Researcher: The site on this rubrerythrin diiron-binding domain-containing protein, from a Bacillota bacterium, is a helical face mixing greasy side chains with polar and charged ones. How does a minibinder cover the former without stranding the latter away from water?

The target is: MSQWHDYFKELAHKILGYITDETVASLYYQQLAILAPSREDREILAQLATDEARHAANFREVYRQITGQEARRSPTSPPKNLSYQQAIRQRILAESNDFMKYGDDFLTAPDMYLRSLFYKTGASEAQHGMSLSLLLCKPQENLRESKK

The starting binder is: MNFFDLSIEEKKKLAKYLYRELKRVQRVVRRKYKKTKNPEQKEIFKNMDDQASFILSVAEDSISNSFFEALFLHLLFLLQSFIKMIKKELARFR

This is the structural model for those sequences.
């Protein structure tokens, strides 16, 4: 039995979790976009929701390639009841953790498809963390500069 | 590393150090990019170079302008984690 059989068996289980995490994150960003205090915040959060949905879709494809089966639809959990600012802070931490997690997956992946997927997904999460940090730092000036 | 215990001046010094370290590591990545024949690995190095440039740009703005606590802490985390990841990848080739 090759070491790659065990790798892909473990990866399939991990990917199911990633699909759930990315799907929940996408839904959470959609909810936060509705609660956003400005159009600029809403647009940023909507883009993050789109990115997380794309990550989930990419992970579903990985699951299909590994197992030959469609990933089961995970139950979606409602987003937590945090204030808007508290939710943004928690998402910064979550995105930072995702960057490290996918970075480790990138470092251990055996083929270039998985390596590229994990690196790019992790890089996206790092950029999300920076975007979310800017939402917390933004004064009312962003409303005056929304048109460029 | 525990960034919470550092003073703001210590955090700024660490950010400047990690900024210079990322620039150094980026130069190594660029050299590996030029020498790498495998097109898929070459793309990884290019993506690392692009991400390094993004992080360096954010760091320049944060160091030169007023820091916000959330952005600054995230910046330190990103610099340290990304440098570590690149160094581990580079070790696979030497």

Modeller: It lays its second and third helices along that face. All structures and binding effects here are computed, not measured.

Researcher: Binder F54 rests on target Q127, while E89 touches target F106 and forms a salt bridge with R115. What does F54P+E89M do?

Modeller: The predicted effect is strongly negative, and no reliable pose emerges. Proline may disrupt helix 2, and methionine cannot form the salt bridge.

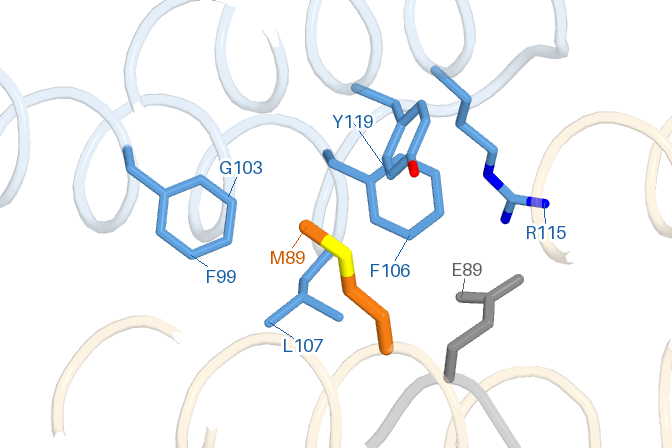
E89M near target F106 and R115, with the old side chain gray, the new one orange and target residues blue. Throughout, dashed lines are the polar contacts of just the one model drawn; the text goes by what most predictions agree on, which may be fewer bonds.

Researcher: What about L71F+M85A? In helix 3, L71 meets target M130, S133 and C137, and M85 meets target F106, L107 and Y119.

Modeller: The modelled interface deteriorates sharply, leaving the binder's placement uncertain. Phenylalanine could crowd one patch while alanine leaves the other uncovered.

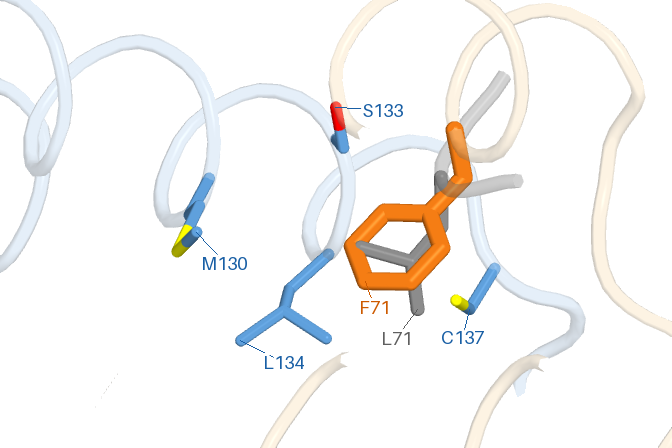
L71F beside target M130, S133, L134 and C137.

Researcher: S81, also in helix 3, touches target F99. How does S81N fare?

Modeller: The interface is predicted to improve, making this the best design so far. N81 lies against target M100, perhaps thanks to its longer reach. Binder M48 gains a backbone hydrogen bond with target Y119 and Q51 packs against target Q127, though I44 loses target M112.

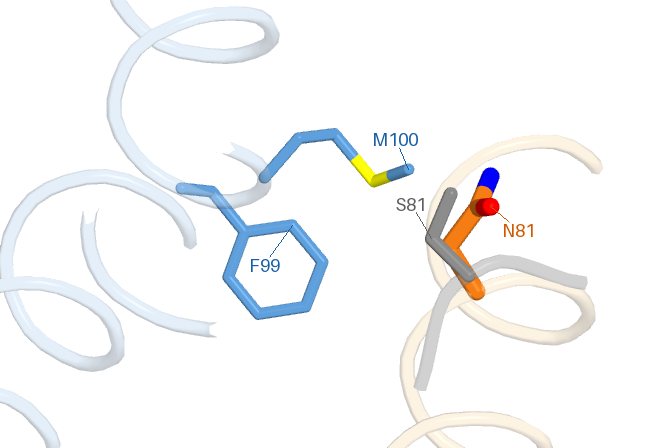
S81N with target F99 and M100.

Researcher: With N81 kept, E43 grazes target K120 and F54 covers target Q127 and M130. And E43F+F54N?

Modeller: The predicted effect is heavily negative. F43 settles against K120, but N54 scarcely reaches its neighbours, and binder Q51 trades target Q127 for a hydrogen bond to Y119. Lost coverage at 54 may contribute.

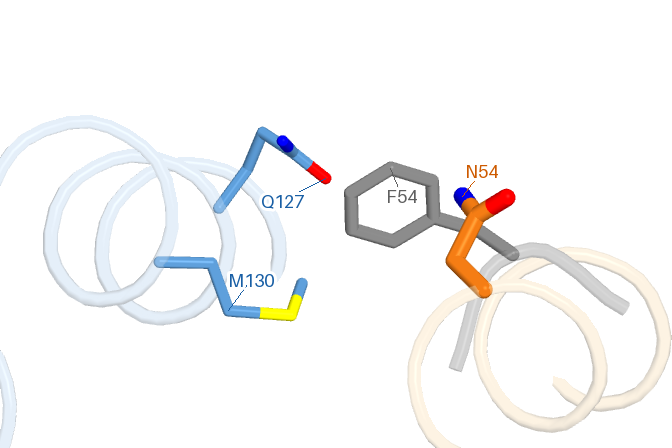
F54N near target Q127 and M130.

Researcher: H74 sits against target I92, G129 and M130. What happens with H74K?

Modeller: The modelled interface deteriorates greatly. Lysine keeps those contacts and hydrogen-bonds to target S96, so contacts alone do not explain it. Burying a charge in this largely nonpolar spot is probably costly.

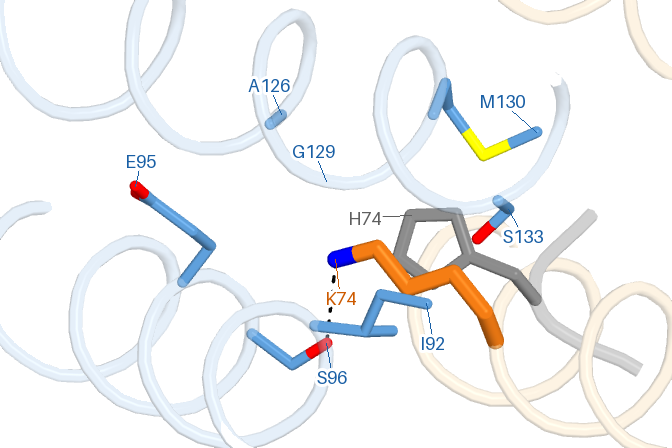
H74K among target I92, S96, G129 and M130.

Researcher: F68, in a binder loop, touches target C137, and E89 pairs with target R115. What of F68R+E89Q?

Modeller: Its predicted effect is severely negative, with no dependable pose. Glutamine keeps glutamate's shape without the charge that complements R115, although the loop arginine could equally be responsible.

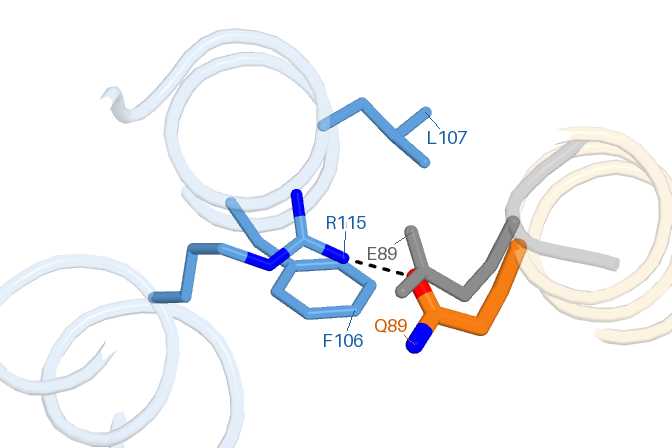
E89Q near target F106, L107 and R115.

Researcher: Take E43R+F68L, at the glancing contact with target K120 and the loop contact with target C137.

Modeller: Here the modelled interface deteriorates markedly. L68 still reaches C137, while R43 has no lasting partner. Repulsion from K120 or the missing aromatic ring might account for it.

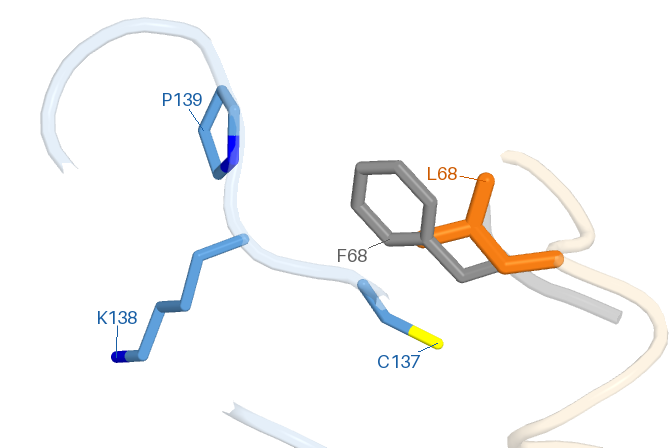
F68L beside target C137, K138 and P139.

Researcher: F54 covers target Q127 and M130, and L78 lies on target F99 and A126. How about F54V+L78F?

Modeller: The predicted effect is large and negative. F78 retains leucine's partners, but V54 falls away from the target, and binder Q51 stops packing against target Q127. Valine may be too short, and it suits helices poorly.

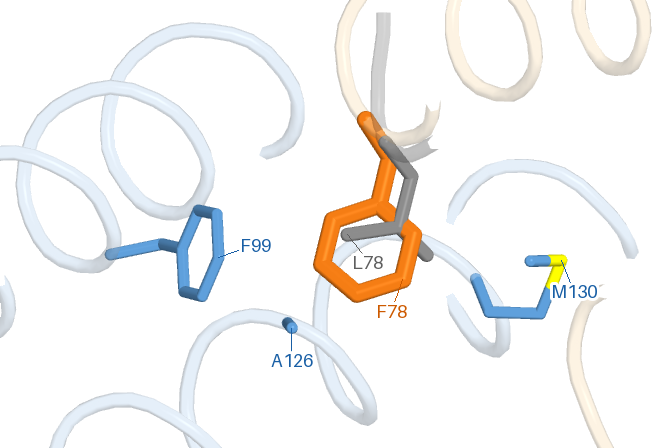
L78F with target F99, A126 and M130.

Researcher: F54M+E89D alters that same phenylalanine, plus the glutamate by target F106 and R115. What follows?

Modeller: The modelled interface improves, and this becomes the best design so far. M54 holds Q127, and D89 preserves both the F106 contact and the salt bridge. Binder E43 gains a salt bridge with target K120, while Q51 leaves Q127 to hydrogen-bond with the backbone of target A123. Keeping reach at 54 and charge at 89 plausibly permits this adjustment, but neither mutation can be credited alone.

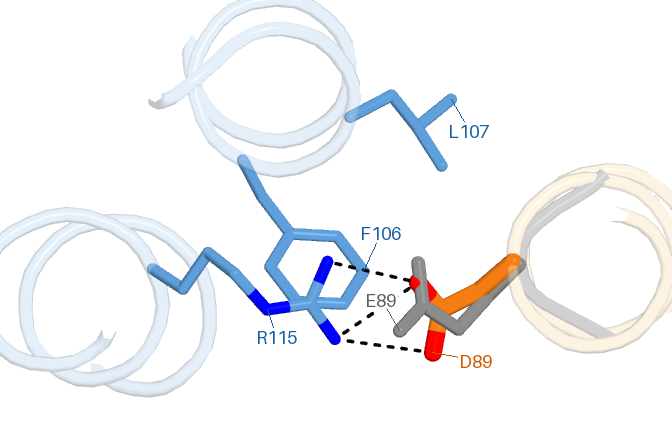
E89D near target F106, L107 and R115.

Researcher: On that design, F68 touches target C137, and F77 spans target S96, F99 and M100. What does F68Y+F77L give?

Modeller: A negative predicted effect. Y68 stays on C137, but L77 makes no steady contact, and binder L71 loses target L134. The ring at 77 may provide reach that leucine lacks.

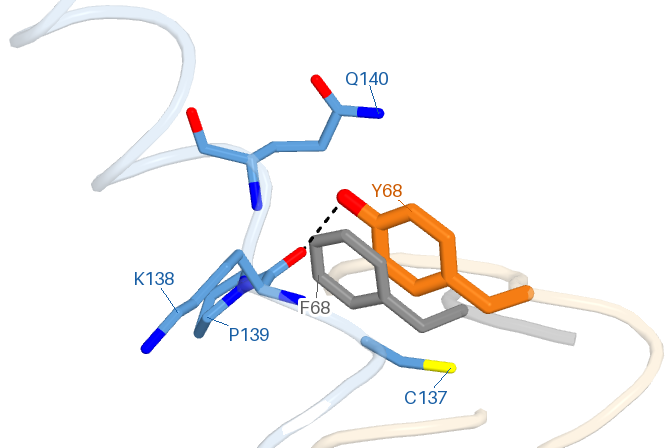
F68Y beside target C137, K138, P139 and Q140.

Researcher: A52 has no regular target partner, whereas H74 touches target G129 and M130 and hydrogen-bonds to the latter's backbone. And A52L+H74N?

Modeller: The modelled interface deteriorates badly, and no convincing pose remains. Asparagine may underfill the site, or leucine may disturb the binder's own packing.

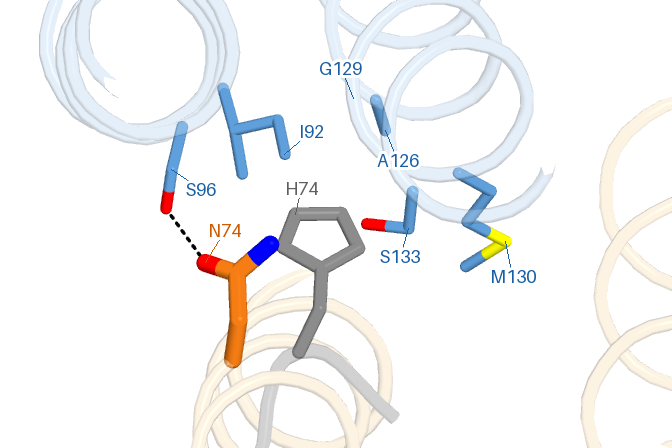
H74N among target I92, S96, G129 and M130.

Researcher: V58 in helix 2 contacts target M130, and F68 contacts target C137. How does V58M+F68D compare?

Modeller: The predicted effect is negative. Both new residues keep those partners, so the contacts offer little explanation. Aspartate may be a poor match for the weakly polar cysteine.

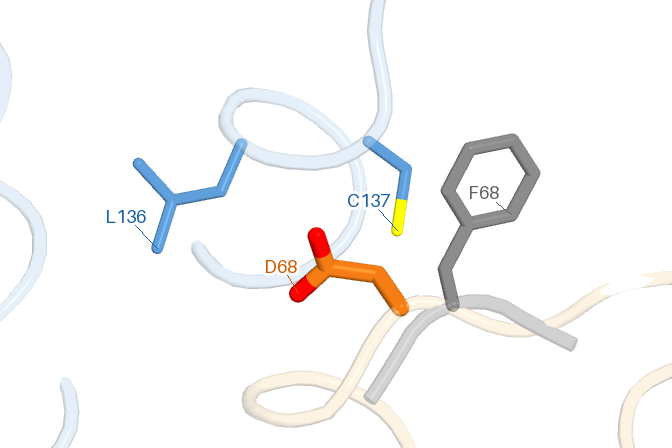
F68D near target L136 and C137.

Researcher: L71 now lies against target S133, L134 and C137, and D89 against target F106 and R115. What about L71F+D89R?

Modeller: The modelled interface deteriorates steeply, with no trustworthy pose. Arginine would face R115 with a like charge. L71F also appears in an earlier unfavorable pair, but never by itself.

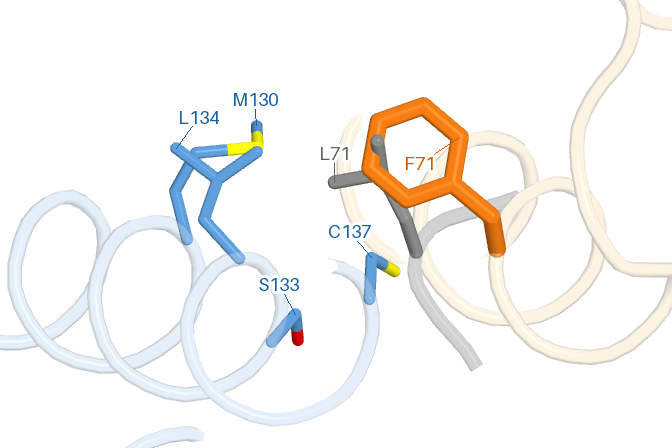
L71F laid onto the earlier design's pose, with target M130, S133, L134 and C137.

Researcher: V58 and H74 both touch target M130, with H74 also meeting G129 and bonding to the M130 backbone. What comes of V58F+H74F?

Modeller: The predicted effect is positive, giving a new best design so far. F58 spreads over target M130, S133 and L134, while F74 covers target I92, G129 and M130. Binder I55 joins in at M130, and N47 and Q51 gain hydrogen bonds with target Y119 and Q127 respectively, though L71 loses L134. Together, the rings probably bury enough nonpolar surface to outweigh histidine's lost hydrogen bond.

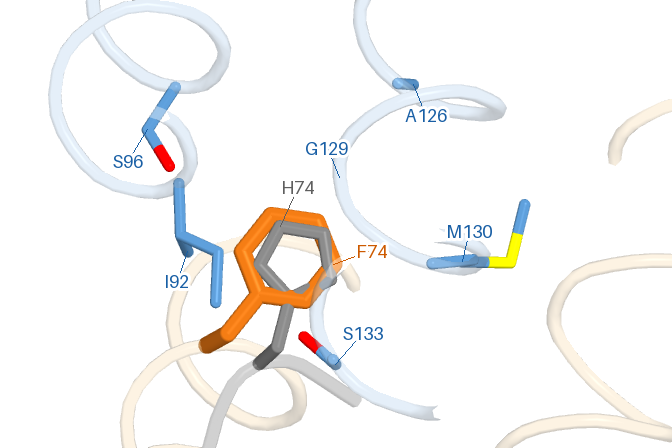
H74F among target I92, S96, G129 and M130.

Researcher: With both rings kept, what does F82Q do? F82 rests against target F99.

Modeller: The predicted effect is strongly negative, and the pose becomes unreliable. As this is the only mutation, the ring appears important, whether for covering F99 or supporting the binder's fold.

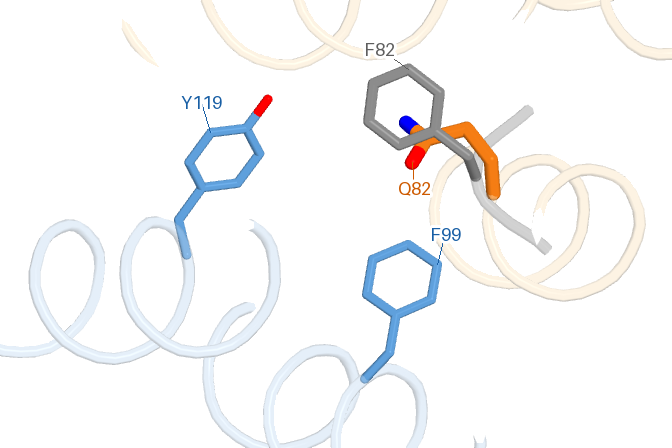
F82Q near target F99 and Y119.

Researcher: F58L+F82N changes the ring over target M130, S133 and L134, and the one on target F99. What is the result?

Modeller: The modelled interface deteriorates drastically, without a credible pose. Another polar amide at 82 could suffice to explain this, so leucine's share is unclear.

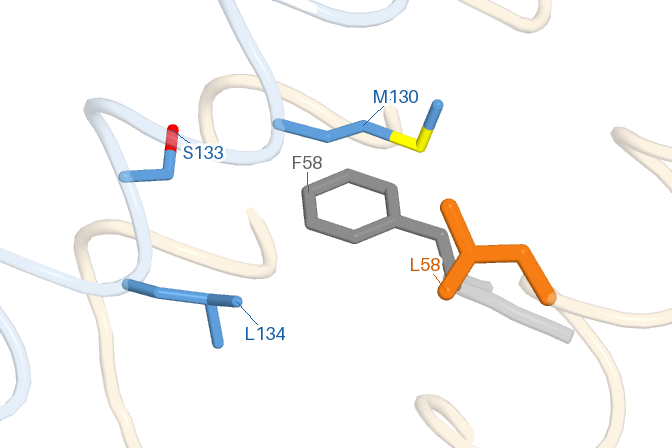
F58L beside target M130, S133 and L134.

Researcher: N81 touches target M100. And N81H?

Modeller: The predicted effect is essentially neutral, so N81 stays. Histidine also meets M100, and binder F74 picks up target S96. Either side chain seems long enough for this position.

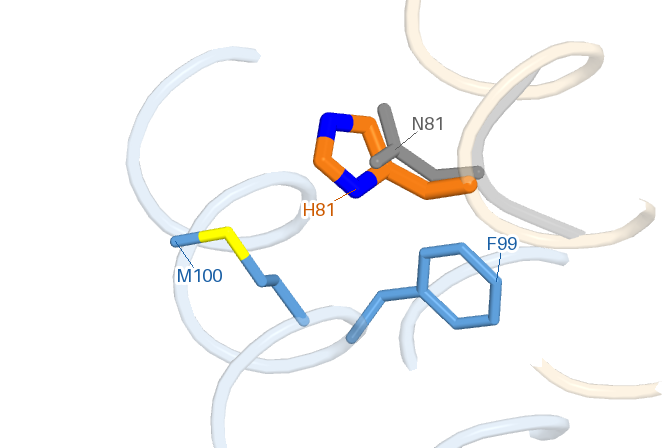
N81H with target F99 and M100.

Researcher: Which design is best overall?

Modeller: The one carrying F54M+V58F+H74F+S81N+E89D. Its modelled interface improves greatly on the start and is predicted with confidence.

Its sequence is: MNFFDLSIEEKKKLAKYLYRELKRVQRVVRRKYKKTKNPEQKEIFKNMDDQASMILSFAEDSISNSFFEALFLFLLFLLQNFIKMIKKDLARFR

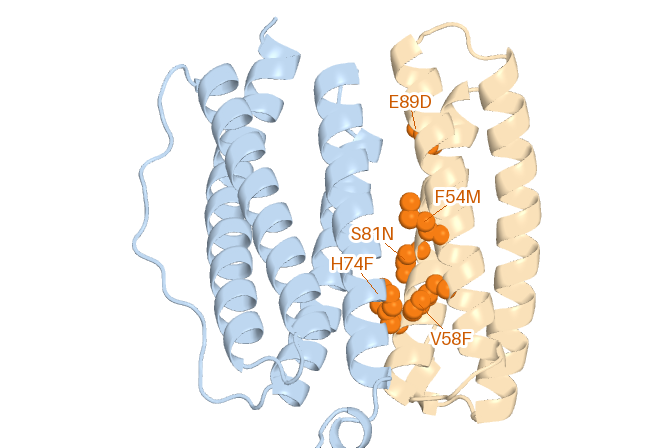
The final complex, with the target pale blue, the binder pale orange and side chains that differ from the start as orange spheres.

Researcher: What does this target want from a binder?

Modeller: The predictions favor broad nonpolar coverage around target M130 and F99, with phenylalanines at binder 58, 74, 77 and 82 and leucine retained at 78. Binder F68 and L71 cover target C137, while I44, M48 and M85 cover target F106. Methionine at 54 reaches target Q127, asparagine or histidine at 81 meets target M100, and an acid at 89 complements target R115. Binder N47 and Q51 supply hydrogen bonds.

The clearest things to avoid are lysine at 74 and glutamine at 82, each tested alone. Paired mutations argue, less certainly, against losing the acid at 89, short side chains or proline at 54, phenylalanine at 71, and replacing F68.